# A nanobody interface on Dopa 4,5-dioxygenase

A leucine on a helix of bacterial Dopa 4,5-dioxygenase was the landmark of this site, with side chains from both CDR1 and CDR3 of the starting nanobody gathered around it. Nothing here was measured in an assay: every structure and every effect on binding was a model's prediction.

Target sequence: MPHFPDYHAHVYFDPEEAEEAGALCKAMKDSLGIAMGRVHSRPVGPHPRGSCQMTIPADRIGEALEWMMLNRGRFTVFCHGNSGNDLADHTAHVMWLGPSEALDISQFLPR

Starting nanobody: EVQLVESGGGLVQPGGSLRLSCAASGFISNILVMAWYRQAPGKGRELVAGIAVNGNTAYADSVKGRFTISRDNAKNTLYLQMNSLRPEDTAVYYCAAIALDVPDPRKDKDYWGQGTLVTVSS

Backbone model:
Amino acid sequence: MPHFPDYHAHVYFDPEEAEEAGALCKAMKDSLGIAMGRVHSRPVGPHPRGSCQMTIPADRIGEALEWMMLNRGRFTVFCHGNSGNDLADHTAHVMWLGPSEALDISQFLPR
Amino acid sequence: EVQLVESGGGLVQPGGSLRLSCAASGFISNILVMAWYRQAPGKGRELVAGIAVNGNTAYADSVKGRFTISRDNAKNTLYLQMNSLRPEDTAVYYCAAIALDVPDPRKDKDYWGQGTLVTVSS
């Protein structure tokens, strides 16, 4: 049984890059048939910049990673598994295509 | 059994500095984050700073630019460098380790130290 039923891939971009990053995510959606979230031009949640989320089923992760390696260009992509443990998924169950960036993990820490 | 032991607390004047240390007395598998929390008299416990396994850090707004969290992985020791201390930083500071719960990895298991008192007073 897979530990991660699916993955999120967050394409990070600066505000002036939002249209190009959205086009990249749309191309990924069209090529792989995976779900694309909203294009957020400002940081939301733990993300350090504007971002757009792709949701990748476990059986597509190999294809999605290859596609991103070939096509992401300059865009950093934060990819993580979804295990049901948000803290682990944003600290330990992570992959970075490109330079890693600091997430705001405070929302996942115990009080 | 794992124990976290804090040290480095004490009395210091406003504007001064202290360095807190936290040593683990055993092995904690699957650590996600190590963190400093604090609790002032009559207040709830609050996050001060955290450092994740991937090196990512988080800071409370009230301490940003004054406090620095760091970790020595070889010594399994967590540090908090506290500069420009203010009276409102007075609290008991607790070291915490947050790890995956091995029986149920969808949950966390938390380890807490006993605390070290920091008093900032003129």

Numbering ran sequentially along each chain and followed no antibody scheme. That leucine, target L87, met binder L32, V33 and I98. CDR2 lay against target T91, A92, A102 and S106, CDR3 hydrogen-bonded to target N85, and the framework held the target's tail, L109 to R111. Each variant was built on the current lead, initially this starting design.

## CDR3 and CDR2, from target N85 to I105

The first mutation was K to T at position 107, where the CDR3 lysine only grazed target N85. My reading of the prediction was that binding stayed about the same, so the current lead stood. Threonine made equally faint contact, suggesting that little depended on this side chain.

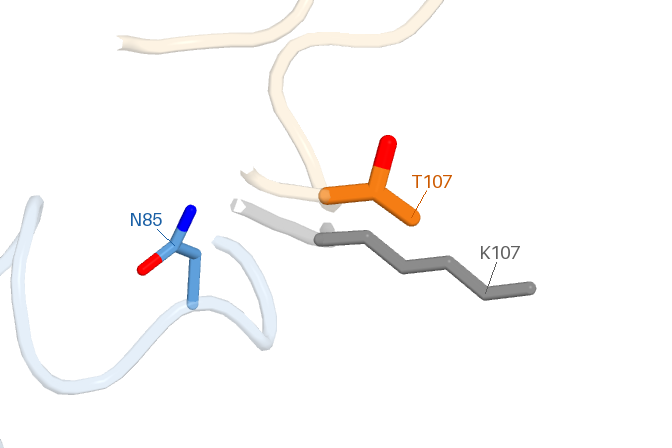
K to T at position 107 near target N85, with the old side chain gray, the new one orange and the target blue. Throughout, dashed lines are the polar contacts of just the one model drawn; only those that persist from model to model count as bonds in the text.

Next came D to F at position 108, replacing an aspartate that hydrogen-bonded to target N85. The predicted consequence for complex formation was a loss, and the variant was dropped. Phenylalanine rested against target N85 and L87, but the hydrogen bond disappeared and binder I98 lost touch with L87. The ring probably could not repay what it displaced.

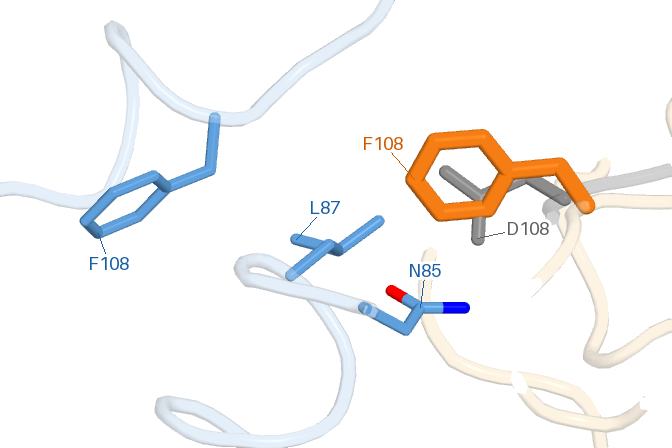
D to F at binder position 108, with target N85, L87 and the target's own F108.

In CDR2, N to I at position 56 changed a residue lying against target A102. As for binding, the model found it essentially unaffected, and asparagine stayed. Isoleucine met target L103 and I105 instead, while binder N54 gained a hydrogen bond to the backbone of target T91. It looked like an even trade.

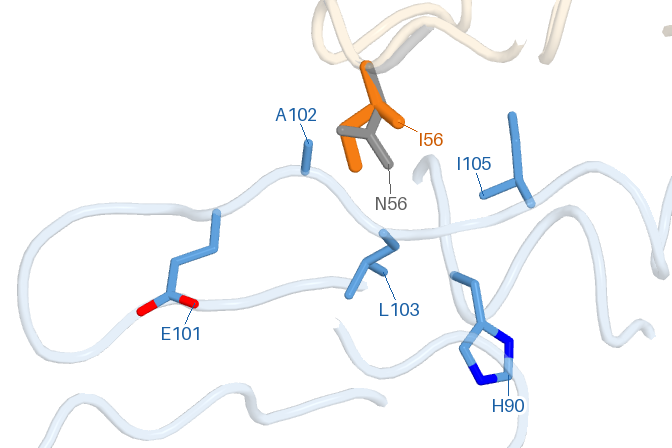
N to I at position 56, with target H90, E101, A102, L103 and I105.

K to R at position 107 revisited the lysine that skimmed target N85. With arginine in place, the nanobody was expected to bind about as well, and the current lead was retained. The new residue hydrogen-bonded to N85 through its backbone, which needed no particular side chain. As with threonine, the position seemed permissive.

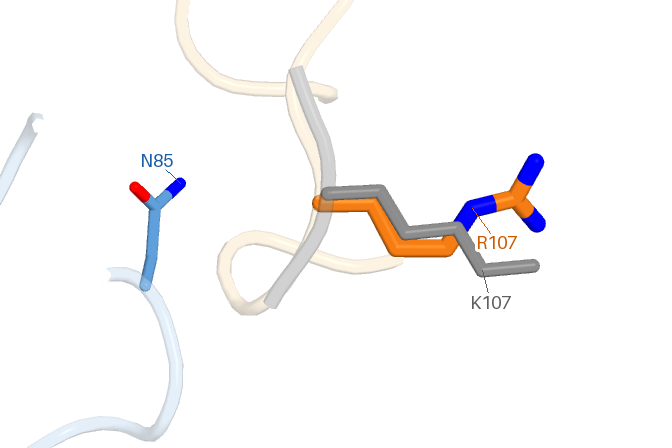
K to R at position 107, beside target N85.

A to N at position 52 enlarged a CDR2 residue that sat against target T91. When this mutation entered the current lead, predicted binding declined, so it was discarded. Asparagine reached target I105 as well as T91, and binder R106 met target S83, but the backbone of binder P105 lost its hydrogen bond to target N85. The larger, polar group may have nudged the whole nanobody.

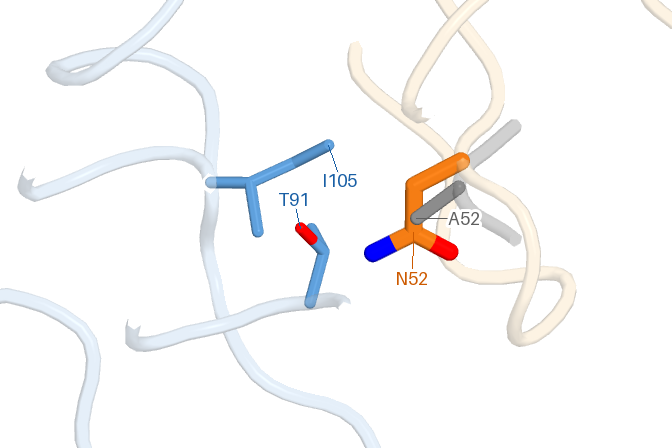
A to N at position 52, with target T91 and I105.

## The helix around target L87 and the target's tail

The binder was then altered by L to W at position 32, where the CDR1 leucine nestled against target L87 and A88. Its modelled grip was greatly loosened, and leucine was kept. No reliable bound structure emerged, so there were no new contacts to interpret. One plausible cause was that the bulky indole could not fit against the helix.

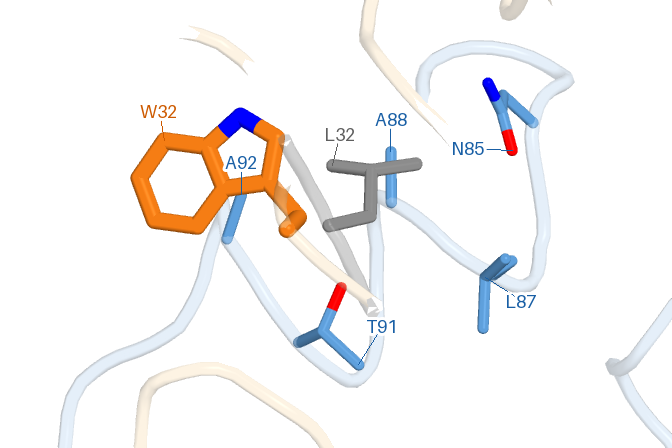
L to W at position 32, with target N85, L87, A88, T91 and A92.

D to L at position 110 replaced a CDR3 aspartate that brushed target P110. My guess from the model was that binding was unchanged, and the mutation was not carried forward. Leucine settled onto the proline, and binder N54 hydrogen-bonded to the backbone of target T91. These added contacts did not explain the lack of a gain.

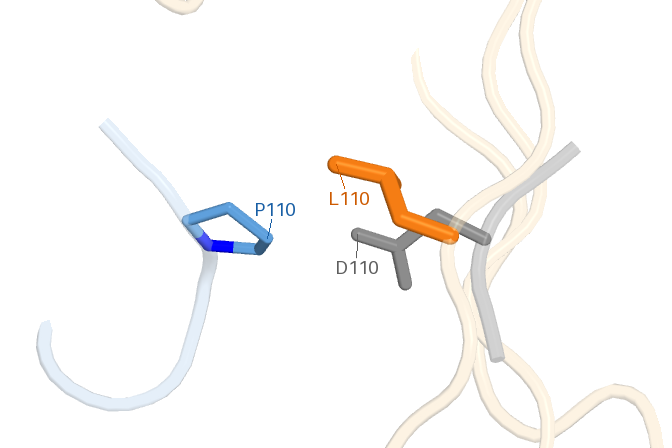
D to L at binder position 110, beside target P110.

## The target loops at E101–S106 and S83–N85

One variant paired N to Y at position 56 with R to H at position 106. The asparagine had touched target A102, and the arginine had skimmed target S83, G84 and N85. The computed effect on complex formation was a loss, so neither was kept. Tyrosine lay along target E101 to L103 and hydrogen-bonded to the E101 backbone, while histidine bonded to the S83 backbone. Binder P105 again lost its bond to N85, a possible cost that could not be assigned to either mutation alone.

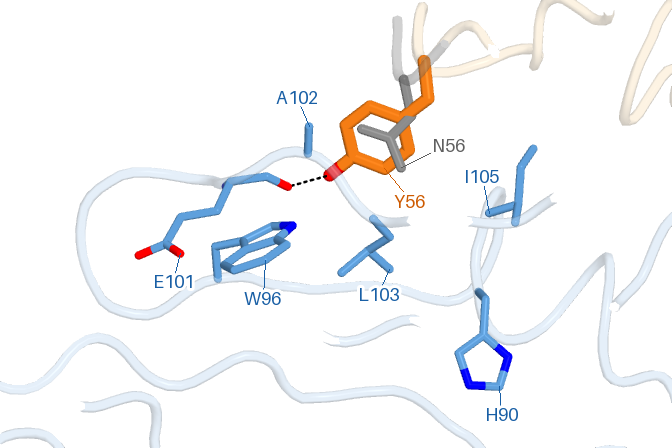
N to Y at position 56, with target H90, W96, E101, A102, L103 and I105.

A to I at position 58 enlarged a CDR2 alanine that contacted target S106. In this case predicted binding improved, and the variant became the current lead. Isoleucine covered target I105 as well as S106, and binder D110 now rested on target P110. The branched hydrocarbon probably buried nonpolar surface that a methyl group could hardly reach.

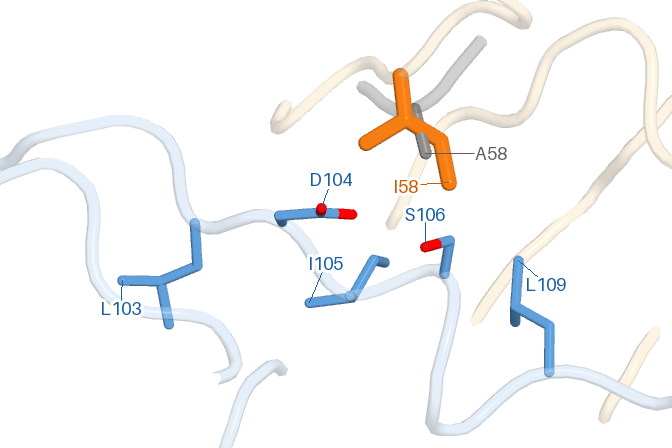
A to I at position 58, with target L103, D104, I105, S106 and L109.

N to H at position 56 followed. In the current lead, this asparagine touched target A102 and L103 and hydrogen-bonded to the L103 backbone. With histidine in place, the nanobody was predicted to bind worse, and asparagine remained. The ring lay against target E101 and A102 without the L103 bond. Binder R106 also met target S83 and took over a backbone bond to target N85 from binder K107. Since isoleucine had been tolerated earlier, an awkward ring shape may have mattered alongside the lost bond.

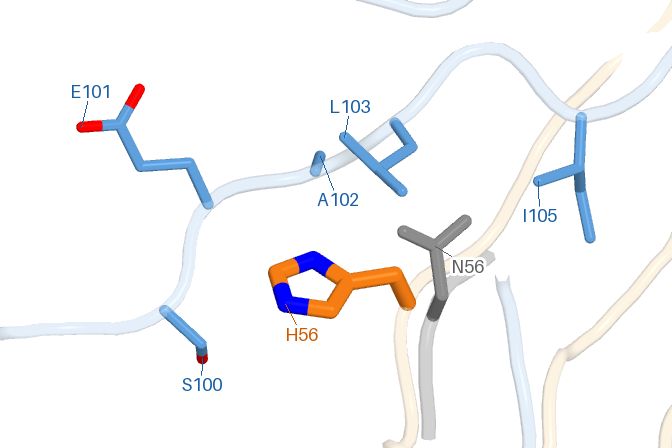
N to H at position 56, with target S100, E101, A102, L103 and I105.

R to S at position 106 shortened the CDR3 arginine at the fringe of target S83, G84 and N85. When it was introduced, computed binding held steady, and the current lead stood. Serine kept the same faint contacts, while binder P105 gained contact with target H3 and binder N56 eased away from target L103. The positive charge seemed dispensable.

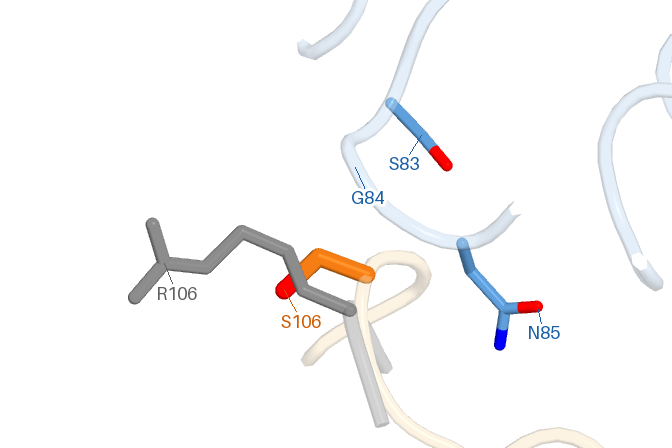
R to S at position 106, with target S83, G84 and N85.

The same lightly engaged arginine was altered by R to N at position 106. The predicted grip remained as it was, and the mutation was set aside. Asparagine also just skirted target S83 to N85, consistent with an edge position open to different polar residues.

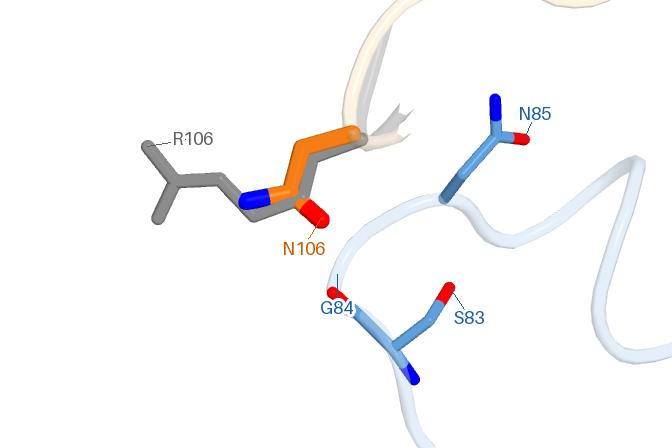
R to N at position 106, with target S83, G84 and N85.

## Outer positions of CDR1 and CDR3

I to T at position 28 changed a CDR1 residue with no consistent target contact. My reading of the model was that binding strengthened, and this variant became the current lead. Threonine made no lasting contact either, and binder N56 lost its packing against target L103, so the contacts did not explain the gain. An indirect effect on loop shape was possible.

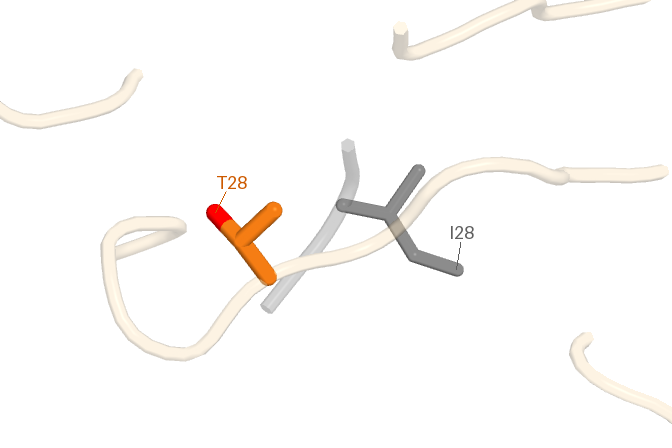
I to T at position 28, with no target residue near enough to draw.

P to D at position 103 replaced a CDR3 proline that also lacked a regular partner on the target. For predicted complex formation it made no real difference, and proline stayed. Aspartate found no partner either, which probably explained the tolerance.

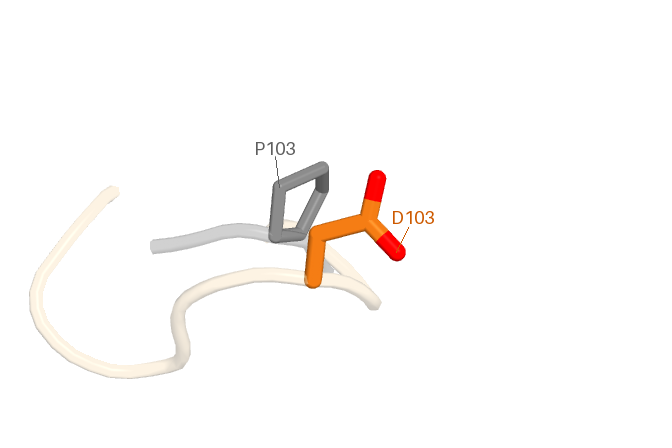
P to D at position 103, with no target residue within drawing range.

## CDR2 against target I105 and S106

I to A at position 58 restored the original residue where isoleucine lay against target I105 and S106. On this reversion, modelled binding suffered badly, and isoleucine was retained. Alanine scarcely reached either residue, supporting the idea that this patch needed nonpolar bulk.

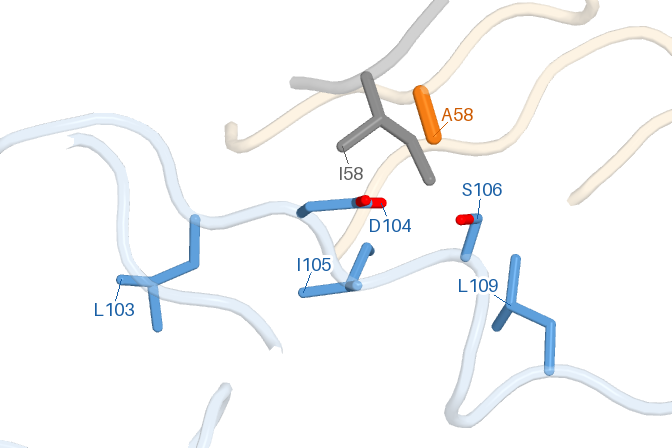
I to A at position 58, with target L103, D104, I105, S106 and L109.

Another variant combined N to S at position 30, a CDR1 site without stable target contact, with I to A at position 58, again removing the isoleucine from target I105 and S106. With both in place, the nanobody was expected to bind far worse, and the pair was dropped. Serine found no steady partner, alanine touched only S106, and binder D110 came away from target P110. Given its effect alone, the reversion was the likely cause.

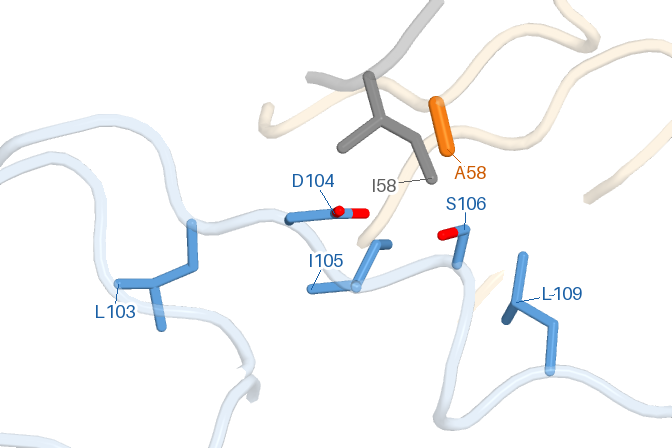
I to A at position 58 in the paired variant, with target L103 to S106 and L109.

## CDR3 around target N85

L to D at position 100 came together with D to N at position 108. The leucine by then leaned on target N85, while the aspartate hydrogen-bonded to N85 and touched target L87. When the pair entered the current lead, predicted binding improved, and both were kept. Binder D100 only grazed N85, whereas N108 preserved the hydrogen bond and the L87 contact. A neutral amide may have suited the neighbouring leucine better than a charge did, but the contacts offered no clear explanation, and neither mutation was tried alone.

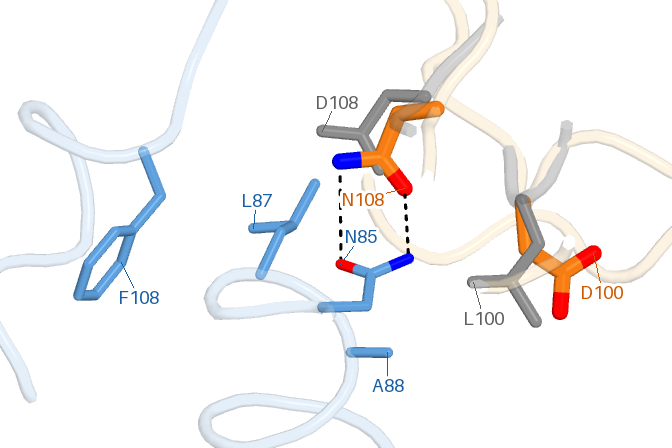
L to D at position 100 and D to N at position 108, with target N85, L87, A88 and F108.

## The whole interface

That variant was the best overall, with a confidently modelled interface and far better predicted binding than the start. It carried I to T at position 28, A to I at position 58, L to D at position 100 and D to N at position 108.

Final nanobody: EVQLVESGGGLVQPGGSLRLSCAASGFTSNILVMAWYRQAPGKGRELVAGIAVNGNTIYADSVKGRFTISRDNAKNTLYLQMNSLRPEDTAVYYCAAIADDVPDPRKNKDYWGQGTLVTVSS

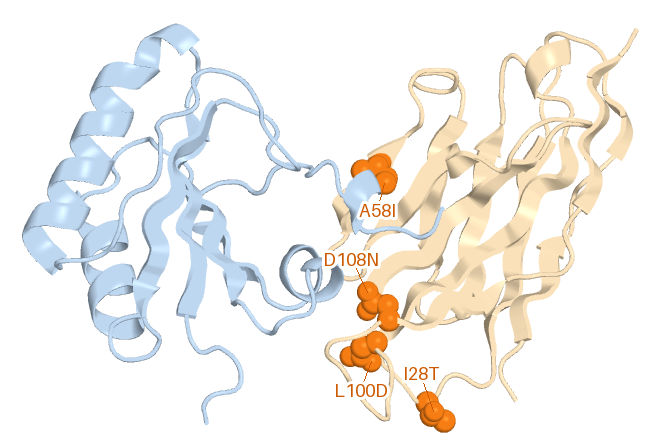
The final complex, with the target pale blue, the binder pale orange and side chains that differ from the start as orange spheres.

The predictions favored fitted nonpolar side chains on the target's hydrophobic patches: most clearly isoleucine at binder position 58 against target I105, along with leucine at 32 against target L87 and A88. They also favored a small residue at 52, asparagine at 56 beside the target L103 backbone, and a compact hydrogen-bonding residue at 108 facing target N85. Threonine at 28 helped for unclear reasons, and aspartate at 100 was supported only together with asparagine at 108.

Binder V33, V53, I98 and P105 supplied further contacts, as did framework Y37, R45, L47 and W112 along the target's tail, though none was varied. Binder positions 103, 106, 107 and 110 tolerated single mutations without a predicted gain. The choices to avoid, by these predictions, were alanine at 58, tryptophan at 32, asparagine at 52, phenylalanine at 108, and histidine or possibly tyrosine at 56.